The target is a YlxR family protein from Micrococcaceae.

Target sequence: MSHTDKAPHQPQRMCIGCRHSDDQVALIRLHVRAVSGTDTPSVHVDTGARAGGRGAWLHPNQDCFQRALKSRGFARAFRGQVDTTALAAEFTIACSATENVRDQHESGSKI

Starting antibody Fv, with VH and VL each numbered sequentially: VH: QVQLVQSGAEVKKPGSSVKVSCKASGYTINYDDIHWVRQAPGQGLEWMGWIYAGDGDTQYNEKFKGRVTITADKSTSTAYMELSSLRSEDTAVYYCARQDIDGVYWGQGTTVTVSS VL: DIQMTQSPSSLSASVGDRVTITCKASQNIYGGLAWYQQKPGKAPKSLISSASNLQSGVPSRFSGSGSGTDFTLTISSLQPEDFATYFCQQDSDSTWTFGQGTKVEIK

Predicted complex (target, then binder):
């Protein structure tokens, strides 16, 4: 990794819950999908390698998710009303998957 | 404890600009939105826009598009609202407000009078 | 654009009365609704966020209810310090929209 201001850095994204920046790889990406019969899109965890489209990022924990709900973080990130009803279950699953990967890396190092 | 302290009252001529400051003490503005709201005499509250000081992102009420500029200085925890091409109907009290998870905290207001 | 309509525009009440103010949104704002109190010459004061969450230091005689498009602020027993103008505000879409206000006056 280069040591100058011209060197590439890990992509940084703001967590919409706590509003602190972190490496993109440490965050869960969210995106919106259109929903038939309503103008209000639904927010989902982006589990694919999607390029393009407006995204939002959260630290993989419930505290940041709840902060985003209470602070209008989703509406701000997507510049409009969004439906987060489906997201709660998806995010819980994504947090568990992220936690397992981190535990394996840290445990493997010590063992 | 959050306190938002705004700059003093201003008297302006039509066609000029005004810049109102809003200094936060007891917290950094880097992590929350700072909103600007005005209230003409005897009237209701009118939202003008917000800034997130952390990255400088803004959104404006379309009514003021092209005339309002909201900025922030992270090092001094101060937000600014500048309204240009002033008209007599811009006479109002201008408030800053911070929204966080616990609620909304308002500055004391800045009276701007636009008269010939 | 989301529009917020308060009812009534004004009311007269006596100390001890139960006061109800309603706020209607032009579209679903889910629970993105706050209530403010404002006295003449003063900045607004936050009372309720997220439709029903009482802000710290606000007396328990204030309560909020509703979701979707229809919201209510209730003062269970009006006190002398409650004579003021009350505003609703939506924040469901990254913008703020205020109702026109309800003035609560001494009968």
């Amino acid at each position: 990794m280069s040591h100058t201001d011209k060197a590439p850095h890990q992509p940084q994204r703001m967590c919409i819950g706590c509003r602190h920046s972190d490496d993109q790889v440490a965050l869960i990406r969210l995106h919106v999908r259109a929903v038939s019969g309503t103008d209000t899109p639904s927010v989902h965890v982006d589990t694919g390698a999607r390029a393009g489209g407006r995204g939002a990022w959260l630290h993989p924990n419930q505290d940041c998710f709840q902060r985003a709900l209470k602070s209008r973080g989703f509406a701000r990130a997507f510049r409009g009303q969004v439906d987060t009803t489906a997201l709660a279950a998806e995010f819980t699953i994504a947090c568990s998957a992220t936690e397992n990967v981190r535990d394996q890396h840290e445990s493997g190092s010590k063992i | 404890q959050v306190q938002l302290v705004q700059s003093g009252a201003e008297v302006k001529k039509p066609g000029s600009s005004v810049k109102v400051s809003c200094k936060a003490s007891g917290y950094t503005i880097n992590y929350d939105d700072i909103h600007w709201v005005r209230q003409a005499p005897g009237q209701g509250l009118e939202w003008m826009g917000w800034i997130y000081a952390g990255d400088g992102d803004t959104q404006y009420n379309e009514k003021f598009k092209g005339r309002v500029t909201i900025t922030a200085d992270k090092s001094t925890s101060t937000a600014y609202m500048e309204l240009s091409s002033l008209r007599s109907e811009d006479t109002a009290v201008y408030y800053c407000a911070r929204q966080d998870i616990d609620g909304v905290y308002w500055g004391q207001g800045t009276t701007v009078t636009v008269s010939s | 654009d989301i529009q917020m309509t308060q009812s009534p525009s004004s009311l007269s009440a006596s100390v001890g009365d139960r006061v109800t103010i309603t706020c209607k949104a032009s579209q679903n704002i889910y629970g993105g609704l706050a209530w403010y109190q404002q006295k003449p010459g003063k900045a607004p004061k936050s009372l309720i966020s997220s439709a029903s969450n009482l802000q710290s230091g606000v007396p328990s005689r204030f309560s909020g209810s509703g979701s979707g498009t229809d919201f209510t602020l209730t003062i269970s027993s009006l006190q002398p310090e409650d004579f003021a103008t009350y505003f609703c505000q939506q924040d469901s879409d990254s913008t703020w929209t205020f109702g026109q206000g309800t003035k609560v006056e001494i009968k």

Every structure and binding effect described here is a computational prediction, not a measurement.

## VH D33A/Q99G

Predicted binding after VH D33A/Q99G was far worse than that of the starting design. D33, in CDR-H1, had formed salt bridges with target R19 and R76, which alanine cannot do, while Q99 in CDR-H3 had no steady contact. The variant had no reliable pose, and the two mutations' effects could not be separated.

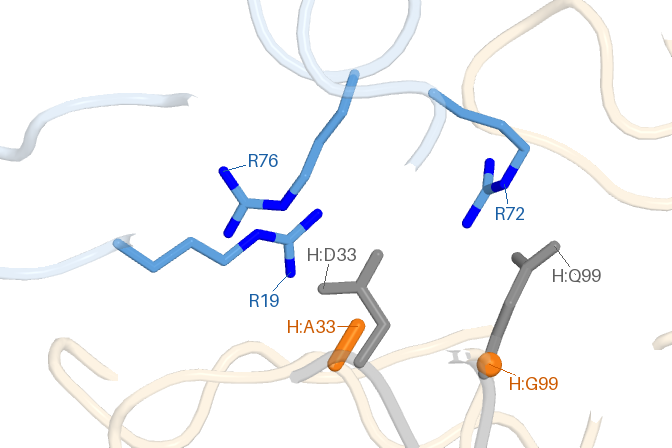
VH D33A/Q99G overlaid on the earlier pose, with old side chains in gray, new ones in orange and target R19, R72 and R76 in blue. Only one of the repeated predictions is pictured each time, with dashes for its possible hydrogen bonds; the text goes by what most predictions agree on, which may be fewer bonds.

## VH Y52W with VL D93S/S94R

This variant's affinity was estimated to be far lower than that of the best design so far. VH Y52, in CDR-H2, had rested against target M14, R19 and R76 and hydrogen-bonded to the R19 backbone. In CDR-L3, D93 had lain against target G80, and S94 had grazed A75, R76, R79 and G80. No dependable pose emerged. Extra bulk, or an arginine facing other arginines, may have hurt.

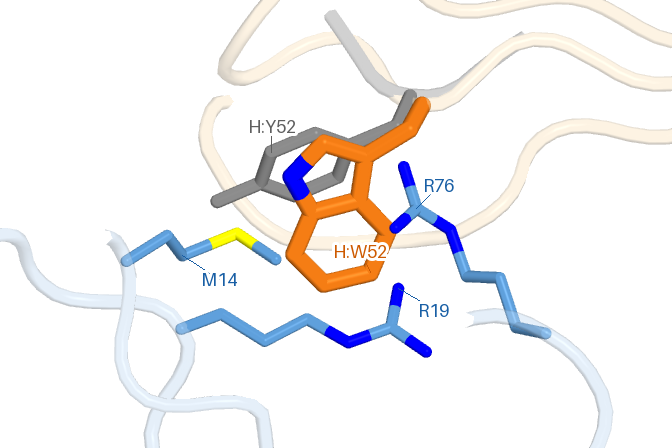
VH Y52W overlaid on the earlier pose, with target M14, R19 and R76.

## VH Y31K

With VH Y31K, the Fv was predicted to bind about as tightly as the best design so far. The CDR-H1 tyrosine had packed against target R19 and H20. Lysine instead hydrogen-bonded to H20 and, through a backbone contact, to R19. This looked like an even trade, and it was not kept.

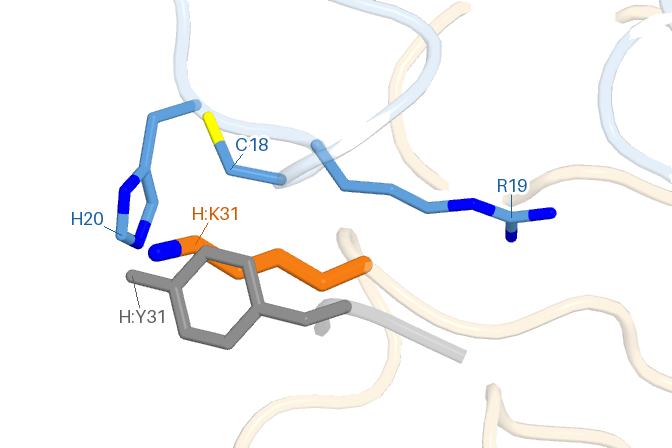
VH Y31K beside target C18, R19 and H20.

## VL D93S

Variant VL D93S behaved as a weaker binder than the best design so far in the predictions. Aspartate had sat against target G80, in a loop, and with serine the pose became uncertain. The smaller side chain may have covered that spot less well.

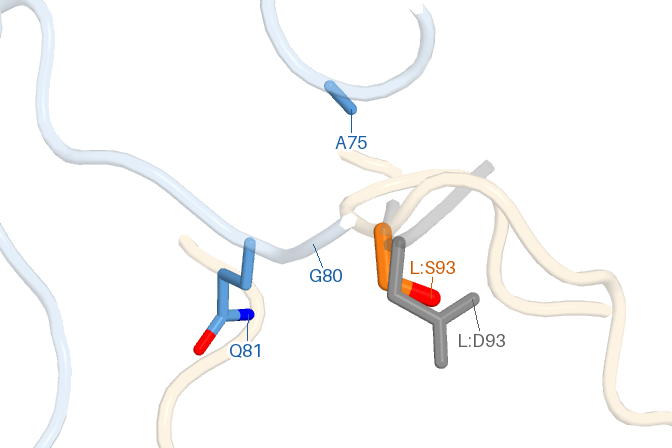
VL D93S beside target A75, G80 and Q81.

## VH D33A

Computed binding after VH D33A alone was much worse than that of the best design so far. Alanine removed the carboxylate that paired with target R19 and R76, and no convincing pose remained. In this background, the Fv seemed to depend on those salt bridges.

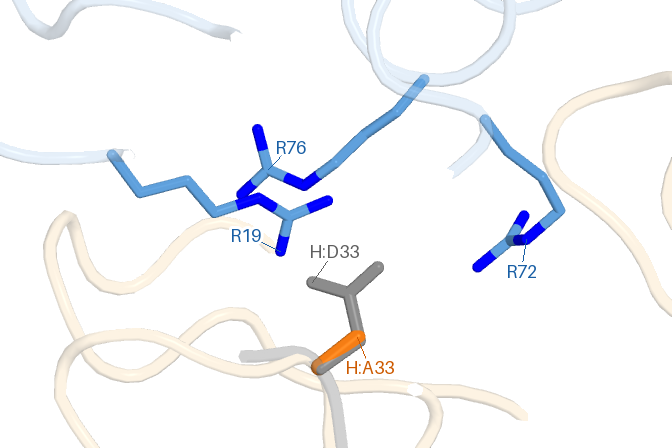
VH D33A overlaid on the earlier pose, with target R19, R72 and R76.

## VL Q27L

The VL Q27L variant's affinity was estimated to be close to that of the best design so far. The CDR-L1 glutamine had hydrogen-bonded to target Q81, whereas leucine only brushed it. That bond apparently contributed little, and Q27 stayed.

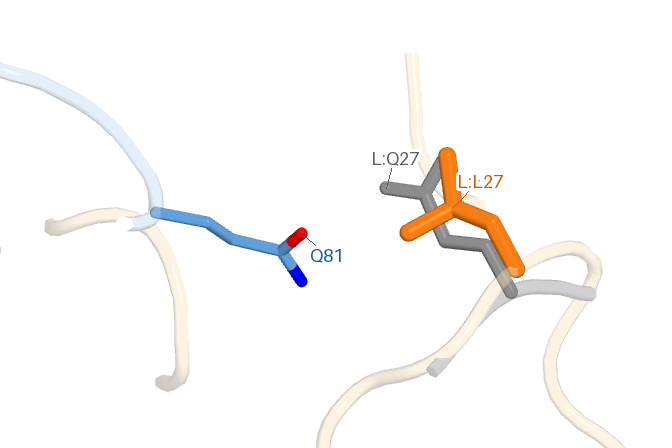
VL Q27L beside target Q81.

## VL D91N/S94G

VL D91N/S94G gave a far looser predicted binder than the best design so far, without a reliable pose. D91, in CDR-L3, had packed against target R72 and formed a salt bridge with it. Asparagine keeps the shape but loses the charge, while glycine at 94 removes a light contact and may loosen the loop. Either could have been responsible.

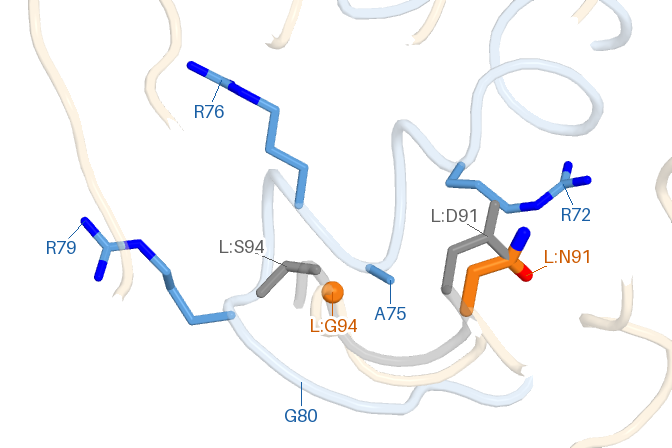
VL D91N/S94G with target R72, A75, R76, R79 and G80.

## VH I101A with VL D93Q

This variant was modelled as severely compromised relative to the best design so far. VH I101, in CDR-H3, had leaned on target R67 and K70, helix residues whose long carbon stems suit a hydrophobic partner. Alanine offers much less surface, and VL D93Q put a longer, neutral side chain by target G80. The pose was too uncertain to tell which mattered.

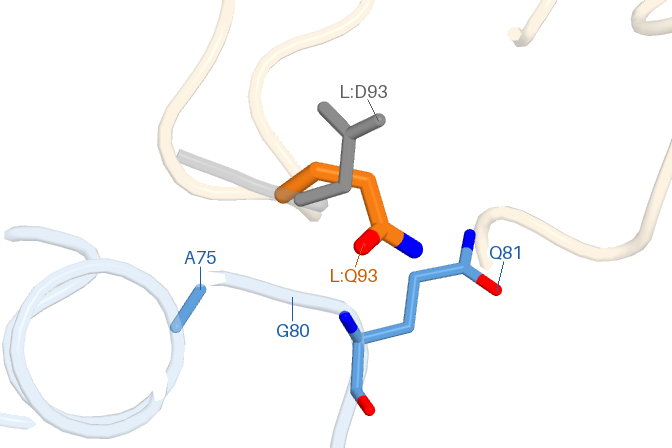
VL D93Q overlaid on the earlier pose, with target A75, G80 and Q81.

## VH D33T/I101V with VL Q27L

Predicted binding after these mutations fell far below that of the best design so far, and no pose was trustworthy. Threonine could not reproduce the VH D33 salt bridges to target R19 and R76, and valine shortened the side chain facing R67 and K70. VL Q27L had been neutral alone, so the VH mutations were the likelier cause.

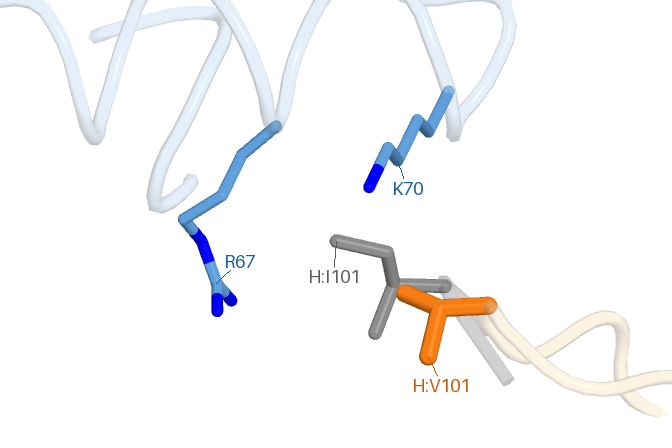
VH I101V overlaid on the earlier pose, with target R67 and K70.

## VL S94N

The VL S94N variant's affinity was estimated to be much lower than that of the best design so far. Serine had made only glancing contact with target A75, R76, R79 and G80, yet asparagine left the Fv without a settled pose. There may be little spare room where the target's helix gives way to a loop.

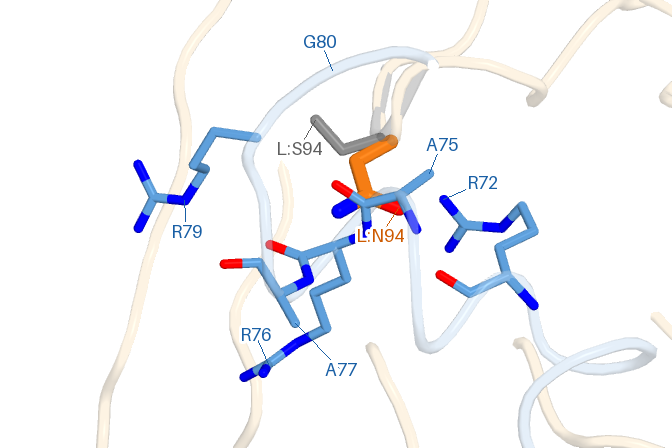
VL S94N overlaid on the earlier pose, with target R72, A75, R76, R79 and G80.

## VH D33A with VL D93N

This pair gave a far tighter predicted binder, which became the best design so far. VH A33 gave up the salt bridges and packed against target R76, while VL N93 lay against Q81 as well as G80.

CDR-H2 adjusted too. VH Y52 lost its contact with target M14 and its bond to the R19 backbone but gained a hydrogen bond to R76. VH W50 now reached R79, and VH D55 met M14.

D33A alone had been very damaging, so its effect depended on the residue at VL 93. Perhaps the pair allowed a slightly different seating on the target. D93N was never tested alone.

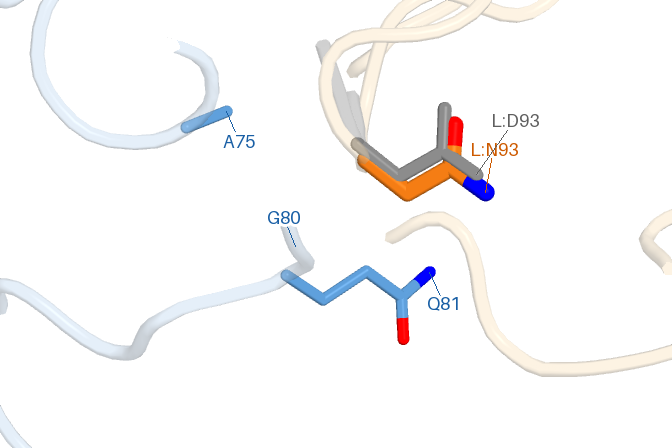
VL D93N beside target A75, G80 and Q81.

## VH G54S

Variant VH G54S was predicted to be a badly weakened binder next to the best design so far. The CDR-H2 glycine had no steady target contact, and the serine variant had no reliable pose. The contacts did not explain the loss.

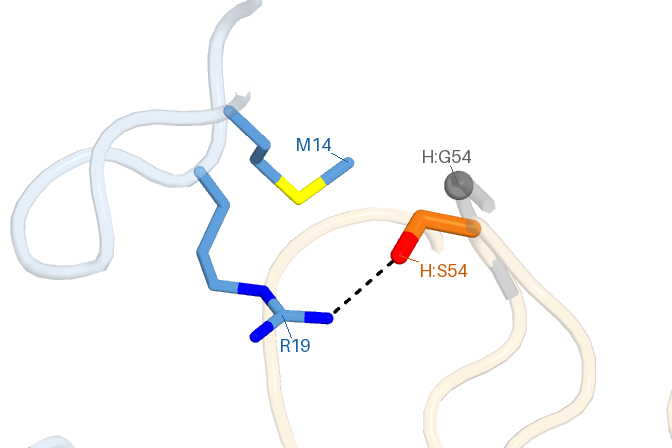
VH G54S beside target M14 and R19.

## VH H35E with VL N93Q

Computed binding after these mutations was worse than that of the best design so far. VH H35, in CDR-H1, had only skimmed target R76, whereas glutamate formed salt bridges with R72 and R76. VL Q93 traded packing on G80 and Q81 for a backbone hydrogen bond to R72. VH D32 and D100 also paired with target R67, and VH Q99 bonded to R72.

Meanwhile, VL D91 lost its salt bridge to R72, VL S50 its hydrogen bond to R72, and VL S94 its packing on R76. The new charge pairs apparently did not make up for the disrupted VL contacts.

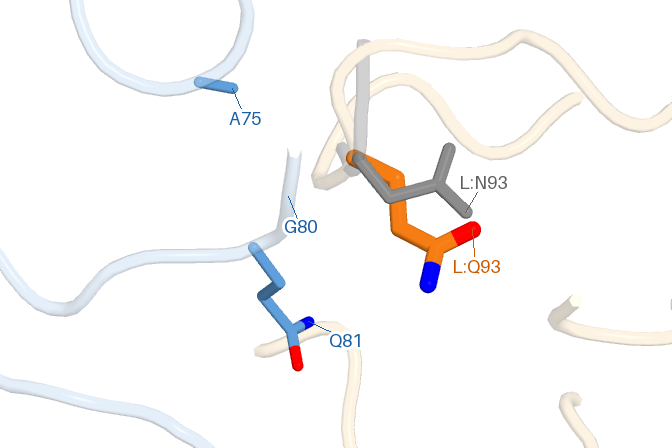
VL N93Q beside target A75, G80 and Q81.

## VH Y31K in the new background

This time the VH Y31K variant's affinity was estimated to be higher, making it the best design so far. Lysine kept the packing against target R19 but not H20, and VH I101 gained a contact with target S71. The same mutation had been neutral earlier, so the benefit may have come from a small shift in fit that the new background allowed.

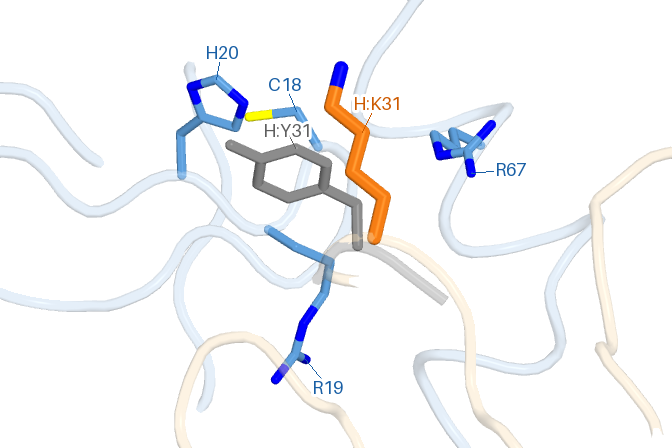
VH Y31K with target C18, R19, H20 and R67.

## VH T28S/G54S with VL Y30G

Together these mutations gave a tighter predicted binder, and it took over as the best design so far. VH S54 packed against target M14 and hydrogen-bonded to R19, both strand residues. VH 28 made no steady contact as threonine or serine. In CDR-L1, Y30 had bonded to target T40 and packed against T40 and Q81, while glycine barely reached Q81. VH I101 lost its contact with S71.

G54S had been harmful on its own in an earlier background. Removing the VL tyrosine may have let the Fv settle so that serine fitted, but no single mutation could be credited.

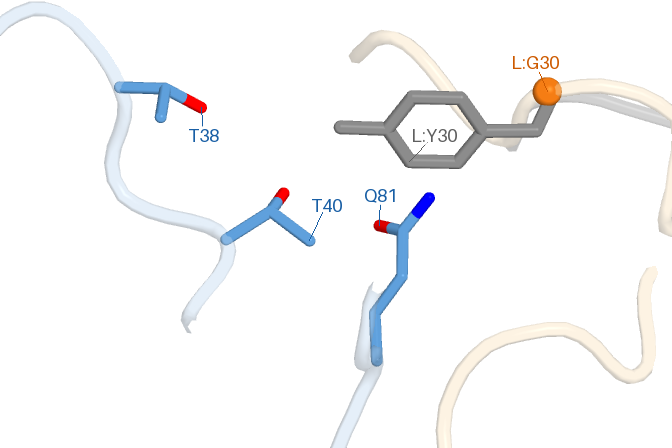
VL Y30G with target T38, T40 and Q81.

## VH A33E with VL S94W

In the predictions, this variant bound far more weakly than the best design so far and had no dependable pose. VH A33 had packed against target R76, and VL S94 against A75, R76 and R79. Both replacements were much larger, so crowding around R76 was a plausible cause, despite glutamate's complementary charge.

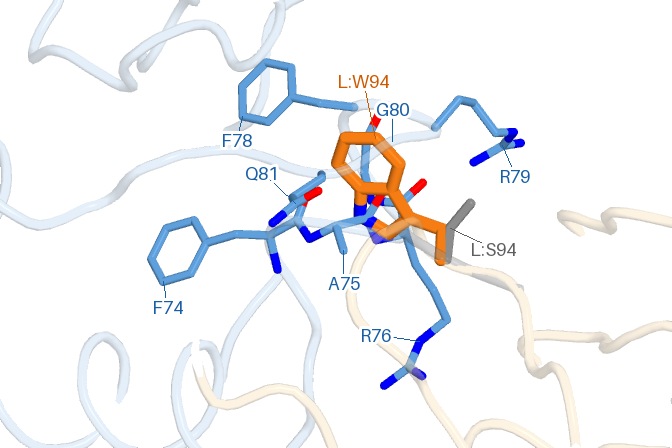
VL S94W overlaid on the earlier pose, with target residues F74 through Q81.

## What the target wants

The best design overall carried VH T28S/Y31K/D33A/G54S and VL Y30G/D93N. It had a confidently modelled interface and was predicted to bind far better than the start.

Final sequences: VH: QVQLVQSGAEVKKPGSSVKVSCKASGYSINKDAIHWVRQAPGQGLEWMGWIYASDGDTQYNEKFKGRVTITADKSTSTAYMELSSLRSEDTAVYYCARQDIDGVYWGQGTTVTVSS VL: DIQMTQSPSSLSASVGDRVTITCKASQNIGGGLAWYQQKPGKAPKSLISSASNLQSGVPSRFSGSGSGTDFTLTISSLQPEDFATYFCQQDSNSTWTFGQGTKVEIK

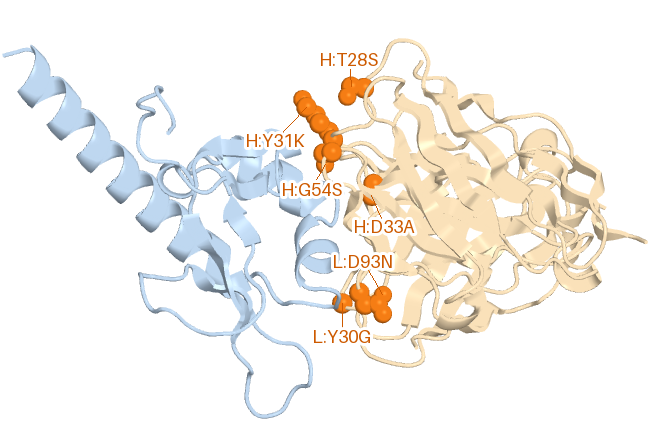
The final complex, with the target in pale blue, the Fv in pale orange and side chains that differ from the start as orange spheres.

The site is rich in arginine, and the predictions favor acids in particular places: VH D55 for target R19, VH D57 for R79, VH D100 for R67 and VL D91 for R72. Charge alone was a poor guide, however. The largest gain came with the removal of two aspartates, and VH K31 ended up packed against R67 despite their like charges.

Around target R76, the favored arrangement combines aromatics at VH W50 and Y52, hydrogen bonds from VH Y52 and Q99, and small side chains at VH 33 and VL 94. Hydrophobic VH I101 covers R67 and K70, and VH S54 meets M14 and R19. Along the G80–Q81 loop, the models favor asparagine at VL 93, supported by VL S92 and the backbone of VL N28.

The predictions argue against replacing VL S94 or adding glutamate near R76. Variants that shrank VH I101, enlarged VH Y52 or neutralized VL D91 also fared poorly, though each carried other mutations. VH A33 and S54 were favored only alongside other changes, so they are best carried over with their partners.